An arginine on a helix, close to a loop carrying alanine and threonine, marks this site on a rhodanese-like domain-containing protein from a Candidatus Competibacteraceae bacterium. The binder is an antibody Fv. Nothing here is measured: a model predicts every structure and every change in binding.

Target: MSLRKIAIAVGLLLTAVAGAEPVQDIDNTQLQDLIAAGVPVIDVRTAGEWQQTGIIAGSHLMTFFDEQGKYDAQGWLQALQRIAQPDQPVALICATGGRTKAIGQFLNTQVGYQQVYNVGEGIYAWMKAGHEVVPVE

Starting design: VH: EVQLVESGGGLVQPGGSLRLSCAASGYPLFFDYLHWVRQAPGKGLEWVGMISPSSGFTRFNPNFKDRFTISADTSKNTAYLQMNSLRAEDTAVYYCATDRDGGYGLDYWGQGTLVTVSS VL: DIQMTQSPSSLSASVGDRVTITCKSSQSVIHPVLGLNLLAWYQQKPGKAPKLLIYWADELESGVPSRFSGSGSGTDFTLTISSLQPEDFATYYCQQSNSDPLTFGQGTKVEIK

The two are predicted to dock like this:
């Protein structure tokens, strides 16, 4: 078997063996529990969005897609790895949960994060339920 | 309950201009991406463009970007399509639709407003 | 531009039939980083706006009956209605969002036999 075929087979087996739990969509109560447990919350929105709504206190502000839809996945992952390693849990939040469902699946299936939580209705549901946000300084 | 209501359609001469409105209720447009999609009579769907109301950033189908402008006023929860230099082939029903956070396709649609470009 | 070609253009079917509609893109609709198929399916009835059925090729939109399913990857996609109901007679569109401009297939009209 060629080295290329062996490398492909080994890569697929390692991905399957490292198989992470599916991305979990969570509600506000579950998010509060994760925050209380010290799970980092990554806010993937743009700076303009943070300025307009505020943020959940203690969130890590890490834009994935800019206003034009551009991204730097490697730079973003390097920043994430300083906050949470693939064997550590991470919660993702955006405006209404769409961007973070897609980013969460990327982290889970291609990068190998084992416990990825998606805030399924985003910051919108958090604010609509009357939960606190703080300004960005 | 999320509702999108388009208005401003009607009969217009070739070379004329028209501004369409998409008024949203039950949901702040600030949290969404807002798209315009048109459908000529008896034809399929054609994407016109979109706006991010939170940033004001727009993306266009190249066929329209020199004649059409998309804007939003988040204080009125309304998006606009400004159409200039209208041609007969611009005759269509114009829909606005939301793309929740850019991840789920176009999940809420208005009922459309008809634009007829005829001499 | 990514061209989206649906097949067939129209079909006739009876209530209870299994219906399949195919959609082929001229280029891959897989997001190069996210690995998701950025393909959606819509239903449109005469005089009405389109309704989202399926996103990411195989994810069922909330409130859509389980008789609808999507499959495929890359360039080849299928919408299946496992047991056609009277309310399913409509035109169906696929749509890609991997590359601007967003493009739709030409539509498949499902008519009562």

Binder residues carry H: for the heavy chain or L: for the light chain, and target residues have no prefix. Numbering is sequential along each chain. Each round alters the parent sequence, the best design so far.

## Round 1: H:Phe31Lys

How does H:Phe31Lys stack up against the parent sequence on binding?

Prediction: Far behind it. In CDR-H1, H:Phe31 packs against Thr53, Ala95, Thr96, Ile123 and Tyr124. With lysine, the model cannot place the antibody reliably. A flexible, charged side chain probably suits this largely nonpolar patch poorly, and phenylalanine stays.

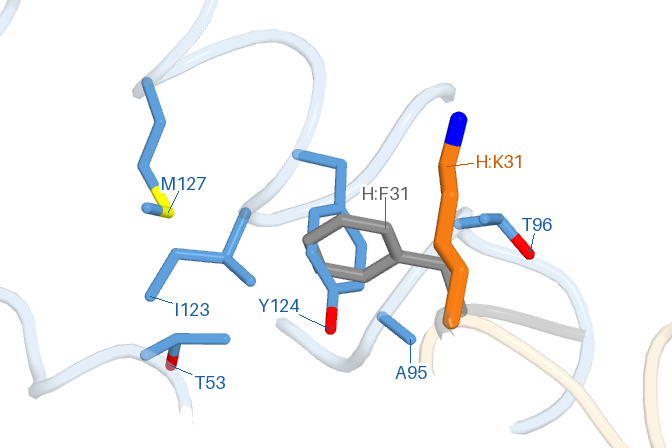
H:Phe31Lys near Thr53, Ala95, Thr96, Ile123 and Tyr124, with the old side chain gray, the new one orange and target residues blue. Dashes in these pictures mark polar contacts in a single prediction; a bond that most other predictions lack is treated as absent in the text.

## Round 2: H:Ser54Gly

Does binding go down after H:Ser54Gly?

Prediction: Yes, sharply. H:Ser54 in CDR-H2 only grazes Glu49, yet the glycine variant has no dependable bound structure. So slight a contact does not explain the drop, though glycine may loosen the loop. The substitution is discarded.

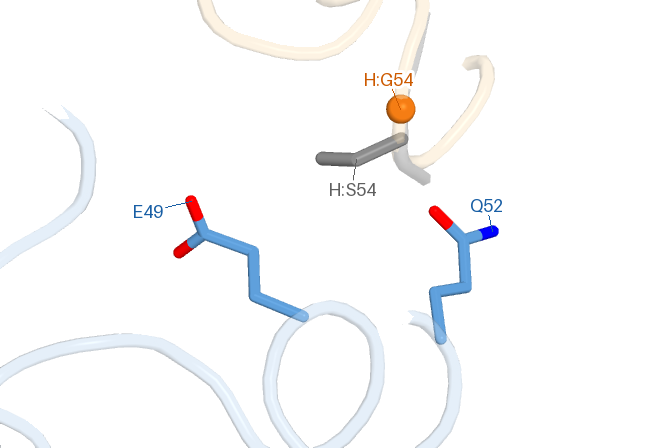
H:Ser54Gly beside Glu49 and Gln52.

## Round 3: H:Ser54Arg

Is binding preserved, improved or reduced following H:Ser54Arg?

Prediction: Improved. Where serine barely reaches Glu49, arginine packs against it and forms salt bridges with Glu49 and Glu67. In this sequence, those attractions may outweigh the like charge of nearby Arg99. The variant becomes the parent sequence.

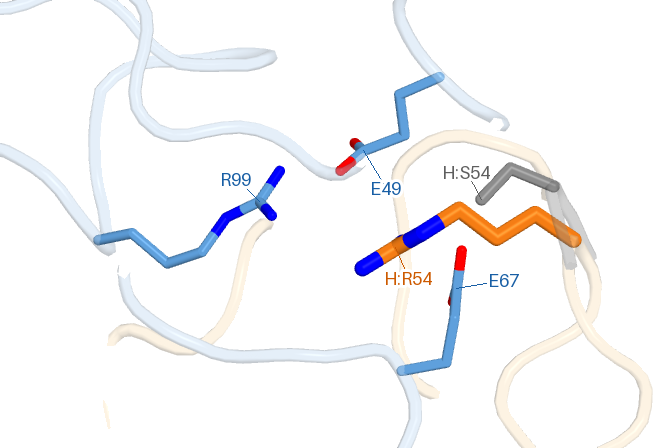
H:Ser54Arg among Glu49, Glu67 and Arg99.

## Round 4: H:Phe31Tyr

How does H:Phe31Tyr compare with the parent sequence?

Prediction: It falls behind. Tyrosine keeps the ring's packing on Thr53, Ala95 and Tyr124 and adds Thr96, so the contacts do not account for the loss. Its hydroxyl may be unwelcome in this patch, and phenylalanine is retained.

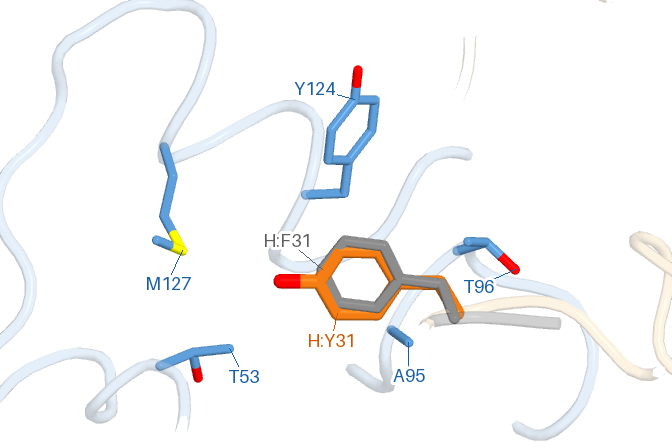
H:Phe31Tyr with Thr53, Ala95, Thr96 and Tyr124.

## Round 5: H:Arg100Lys and H:Asp101Gly

Does binding drop with H:Arg100Lys and H:Asp101Gly together?

Prediction: No, it rises. In CDR-H3, lysine packs on Gly98, which arginine only brushes. H:Asp101 hydrogen-bonds to the target backbone from Ala95 through Arg99 and forms a salt bridge with Arg99, whereas glycine merely skims Gly98 and Arg99. Elsewhere, H:Asp32 gains packing and a hydrogen bond with Thr96, and L:Trp56 gains packing on Gln105.

Burying aspartate may cost more than its bonds repay, but neither substitution can be credited alone. Both are carried forward.

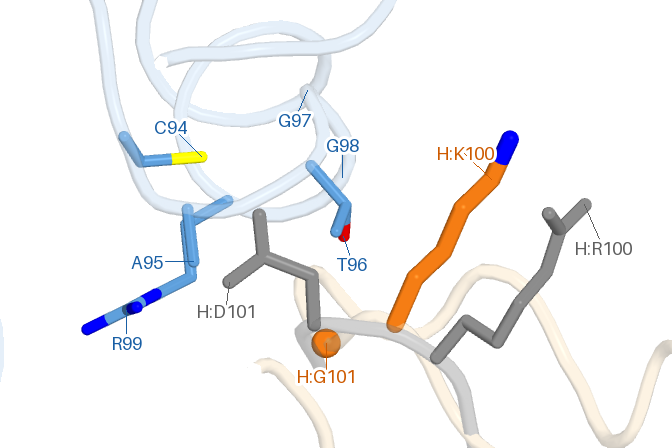
H:Arg100Lys and H:Asp101Gly beside the target stretch from Cys94 to Arg99.

## Round 6: H:Phe31Leu and H:Gly102Asp

Do H:Phe31Leu and H:Gly102Asp preserve, improve or reduce binding?

Prediction: They reduce it greatly, and no convincing complex emerges. Leucine removes the ring lying on Thr53, Ala95 and Tyr124. Aspartate adds bulk and charge where H:Gly102 in CDR-H3 lightly meets Gly98, Arg99 and Ala102. Either could be responsible, and neither is kept.

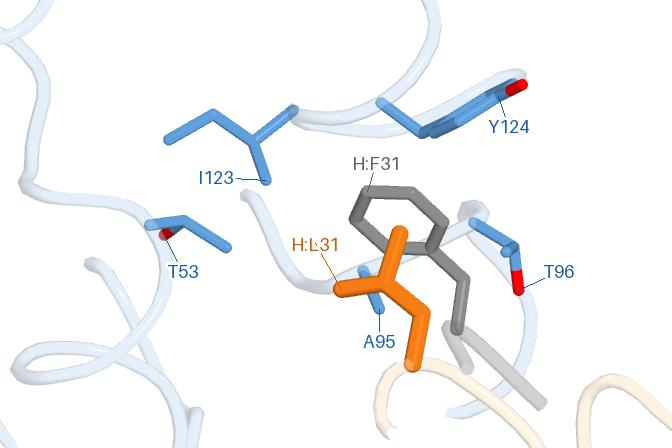
H:Phe31Leu near Thr53, Ala95 and Tyr124.

## Round 7: H:Arg54Ser

Where does H:Arg54Ser stand against the parent sequence?

Prediction: Roughly level. Returning to serine gives up the salt bridges with Glu49 and Glu67, while the residue's backbone now hydrogen-bonds to Gln52. Arginine's earlier advantage therefore seems to depend on the surrounding sequence, which has since changed in CDR-H3. The parent sequence keeps arginine.

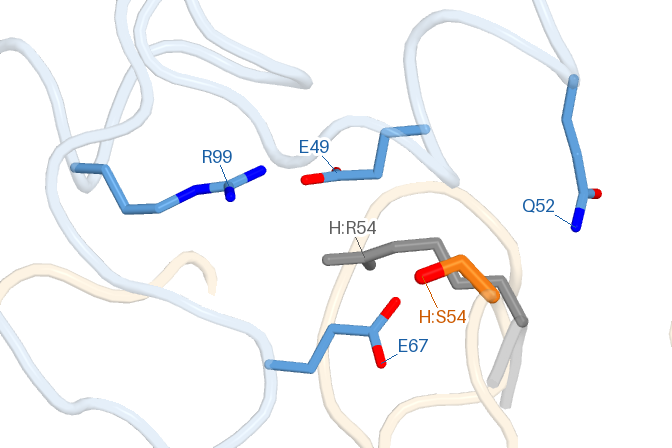
H:Arg54Ser with Glu49, Gln52, Glu67 and Arg99.

## Round 8: H:Tyr33Glu

Is binding lower after H:Tyr33Glu?

Prediction: No, it stays about level. H:Tyr33 in CDR-H1 only brushes Arg99, and glutamate makes no lasting contact with the target. An opposite charge nearby does not guarantee a salt bridge. Tyrosine remains.

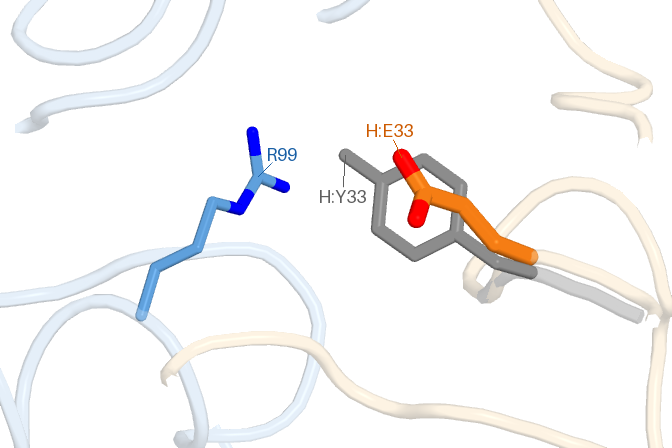
H:Tyr33Glu near Arg99.

## Round 9: L:Leu34Val

Is binding preserved, improved or reduced by L:Leu34Val?

Prediction: Reduced. L:Leu34 in CDR-L1 rests against Phe64 and Phe106. The shorter valine reaches only Phe106, and neighboring L:Val33 loses its packing on Ala73. This aromatic surface appears to reward leucine's reach, and leucine stays.

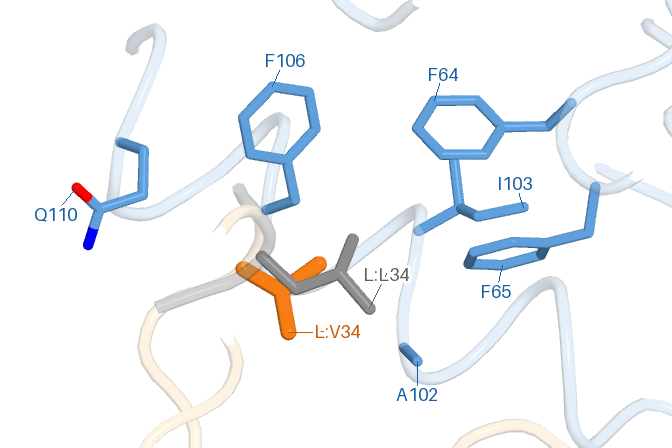
L:Leu34Val near Phe64, Phe65 and Phe106.

## Round 10: H:Tyr104Glu

How does H:Tyr104Glu measure up to the parent sequence?

Prediction: It comes out ahead. H:Tyr104 in CDR-H3 has no stable target contact in the parent sequence. Glutamate packs on Gly98, while H:Lys100 stops doing so. A negative charge may suit the neighborhood of Arg99 and Lys101, although no salt bridge appears. Glutamate joins the parent sequence.

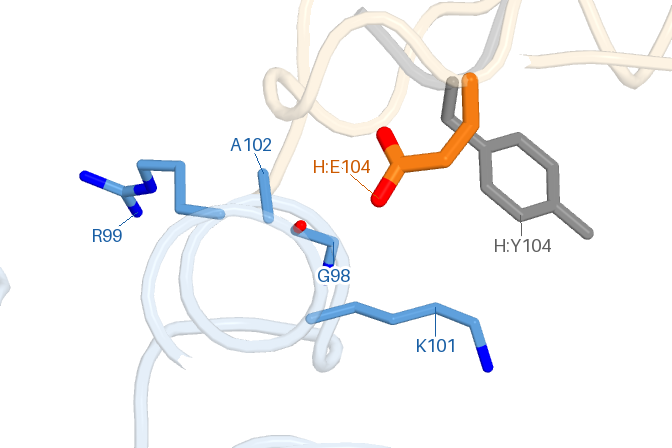
H:Tyr104Glu with Gly98, Arg99 and Lys101.

## Round 11: H:Ser55Ala and H:Gly102Phe

Does binding fall with H:Ser55Ala and H:Gly102Phe?

Prediction: Yes, steeply, and the model finds no trustworthy binding position. Alanine lacks the hydroxyl of H:Ser55, a CDR-H2 residue that hydrogen-bonds to Glu67. Phenylalanine puts a large ring where glycine skims Gly98, Arg99 and Ala102. The lost bond, crowding or both could matter, and the pair is dropped.

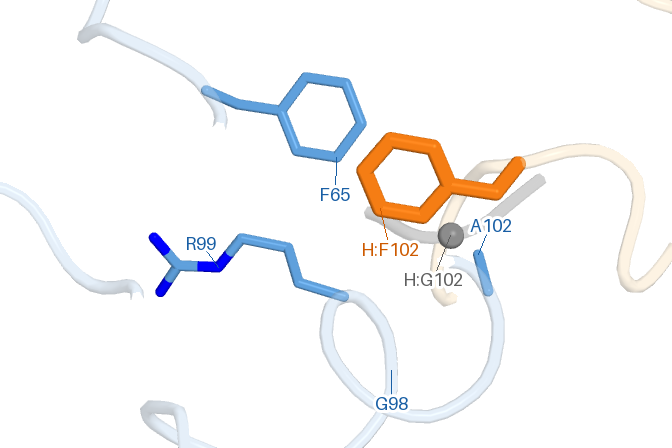
H:Gly102Phe near Phe65, Gly98, Arg99 and Ala102.

## Round 12: H:Gly102Ser and L:Pro32Phe

Is binding preserved, improved or reduced following H:Gly102Ser and L:Pro32Phe?

Prediction: Greatly reduced. Serine turns glycine's faint contact into hydrogen bonds with the backbone of Gly98 and Arg99. In CDR-L1, proline grazes Tyr71, while phenylalanine holds no steady contact. H:Lys100 regains packing on Gly98, and H:Asp32 loses its packing on Thr96.

These shifts hardly explain so large a loss. Replacing either glycine or proline could disturb a loop's shape, and neither substitution goes forward.

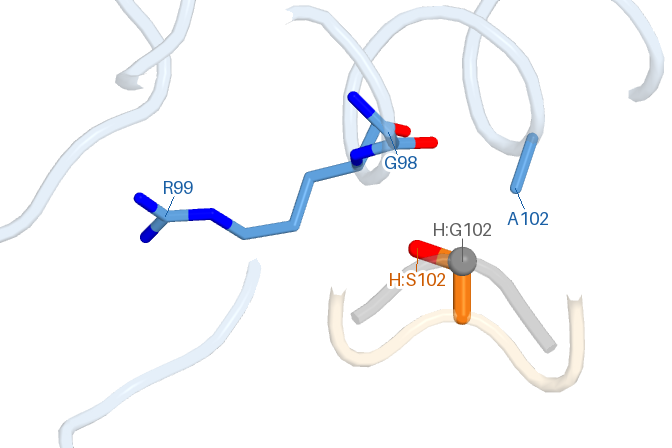
H:Gly102Ser beside Gly98, Arg99 and Ala102.

## Round 13: H:Asp32Leu

How does H:Asp32Leu fare against the parent sequence?

Prediction: Roughly level. H:Asp32 in CDR-H1 packs on Thr96 and hydrogen-bonds to it, while leucine scarcely meets it. H:Lys100 gains packing on Thr96, which may compensate. The hydrogen bond looks dispensable, but with no clear gain, aspartate stays.

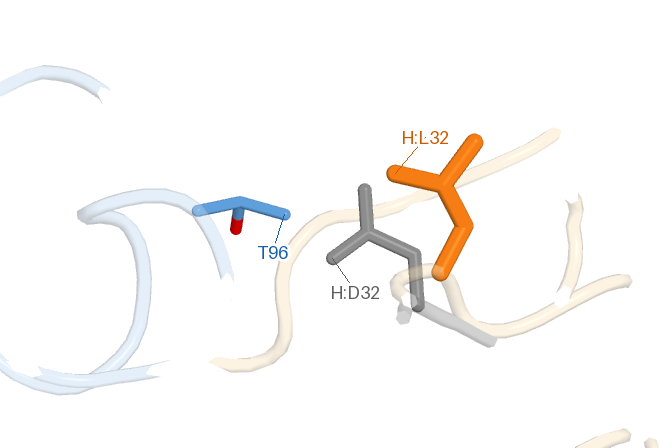
H:Asp32Leu beside Thr96.

## Round 14: H:Lys100Glu

Does binding go down after H:Lys100Glu?

Prediction: Yes, it does. Lysine lightly touches Thr96, Gly98 and Arg99, while glutamate hydrogen-bonds to Thr96 and the Gly98 backbone. However, H:Asp32 loses its hold on Thr96, and H:Arg54 loses its salt bridge with Glu67. The reversed charge may unsettle the surrounding interface, and lysine is retained.

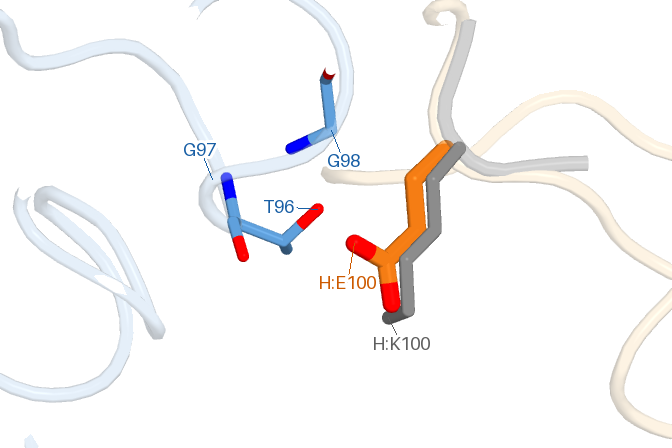
H:Lys100Glu with Thr96, Gly97 and Gly98.

## What the target asks of a binder

The best design comes from round 10 and carries H:Ser54Arg, H:Arg100Lys, H:Asp101Gly and H:Tyr104Glu. It is predicted to bind far better than the starting design, with a confidently modelled interface.

Final design: VH: EVQLVESGGGLVQPGGSLRLSCAASGYPLFFDYLHWVRQAPGKGLEWVGMISPRSGFTRFNPNFKDRFTISADTSKNTAYLQMNSLRAEDTAVYYCATDKGGGEGLDYWGQGTLVTVSS VL: DIQMTQSPSSLSASVGDRVTITCKSSQSVIHPVLGLNLLAWYQQKPGKAPKLLIYWADELESGVPSRFSGSGSGTDFTLTISSLQPEDFATYYCQQSNSDPLTFGQGTKVEIK

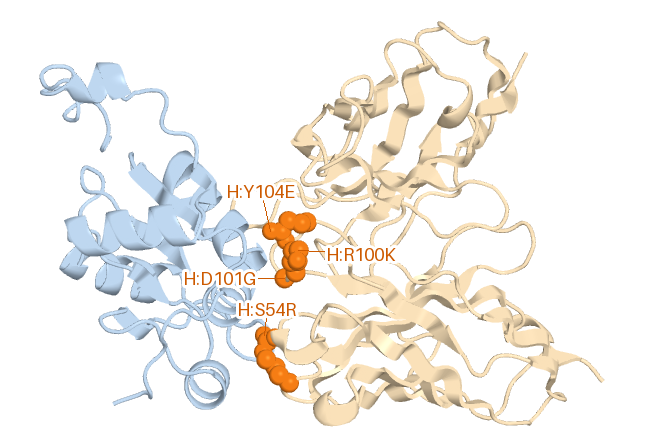
The whole final complex, with the target pale blue, the binder pale orange and side chains that differ from the start as orange spheres.

The predictions favor nonpolar packing in two areas: phenylalanine at H:31 against Thr53, Ala95 and Tyr124, and leucine at L:34 against Phe64 and Phe106. Around these, H:Tyr27, H:Pro28, H:Phe30, H:Phe57, L:His31, L:Val33, L:Leu36 and L:Trp56 supply further contacts, though their importance is untested.

Near Gly98 and Arg99, the predictions favor lysine at H:100 paired with glycine at H:101, and glutamate at H:104. Toward Glu49 and Glu67, arginine or serine serves at H:54 once H:100 and H:101 have changed. H:32 and H:33 each tolerate the replacement tried.

The model disfavors lysine or tyrosine at H:31, glycine at H:54, valine at L:34 and glutamate at H:100. Keeping H:Gly102, H:Ser55 and L:Pro32 is prudent, although each is only ever changed alongside another residue. Extra hydrogen bonds to the stretch from Ala95 to Arg99 are no guarantee of stronger predicted binding.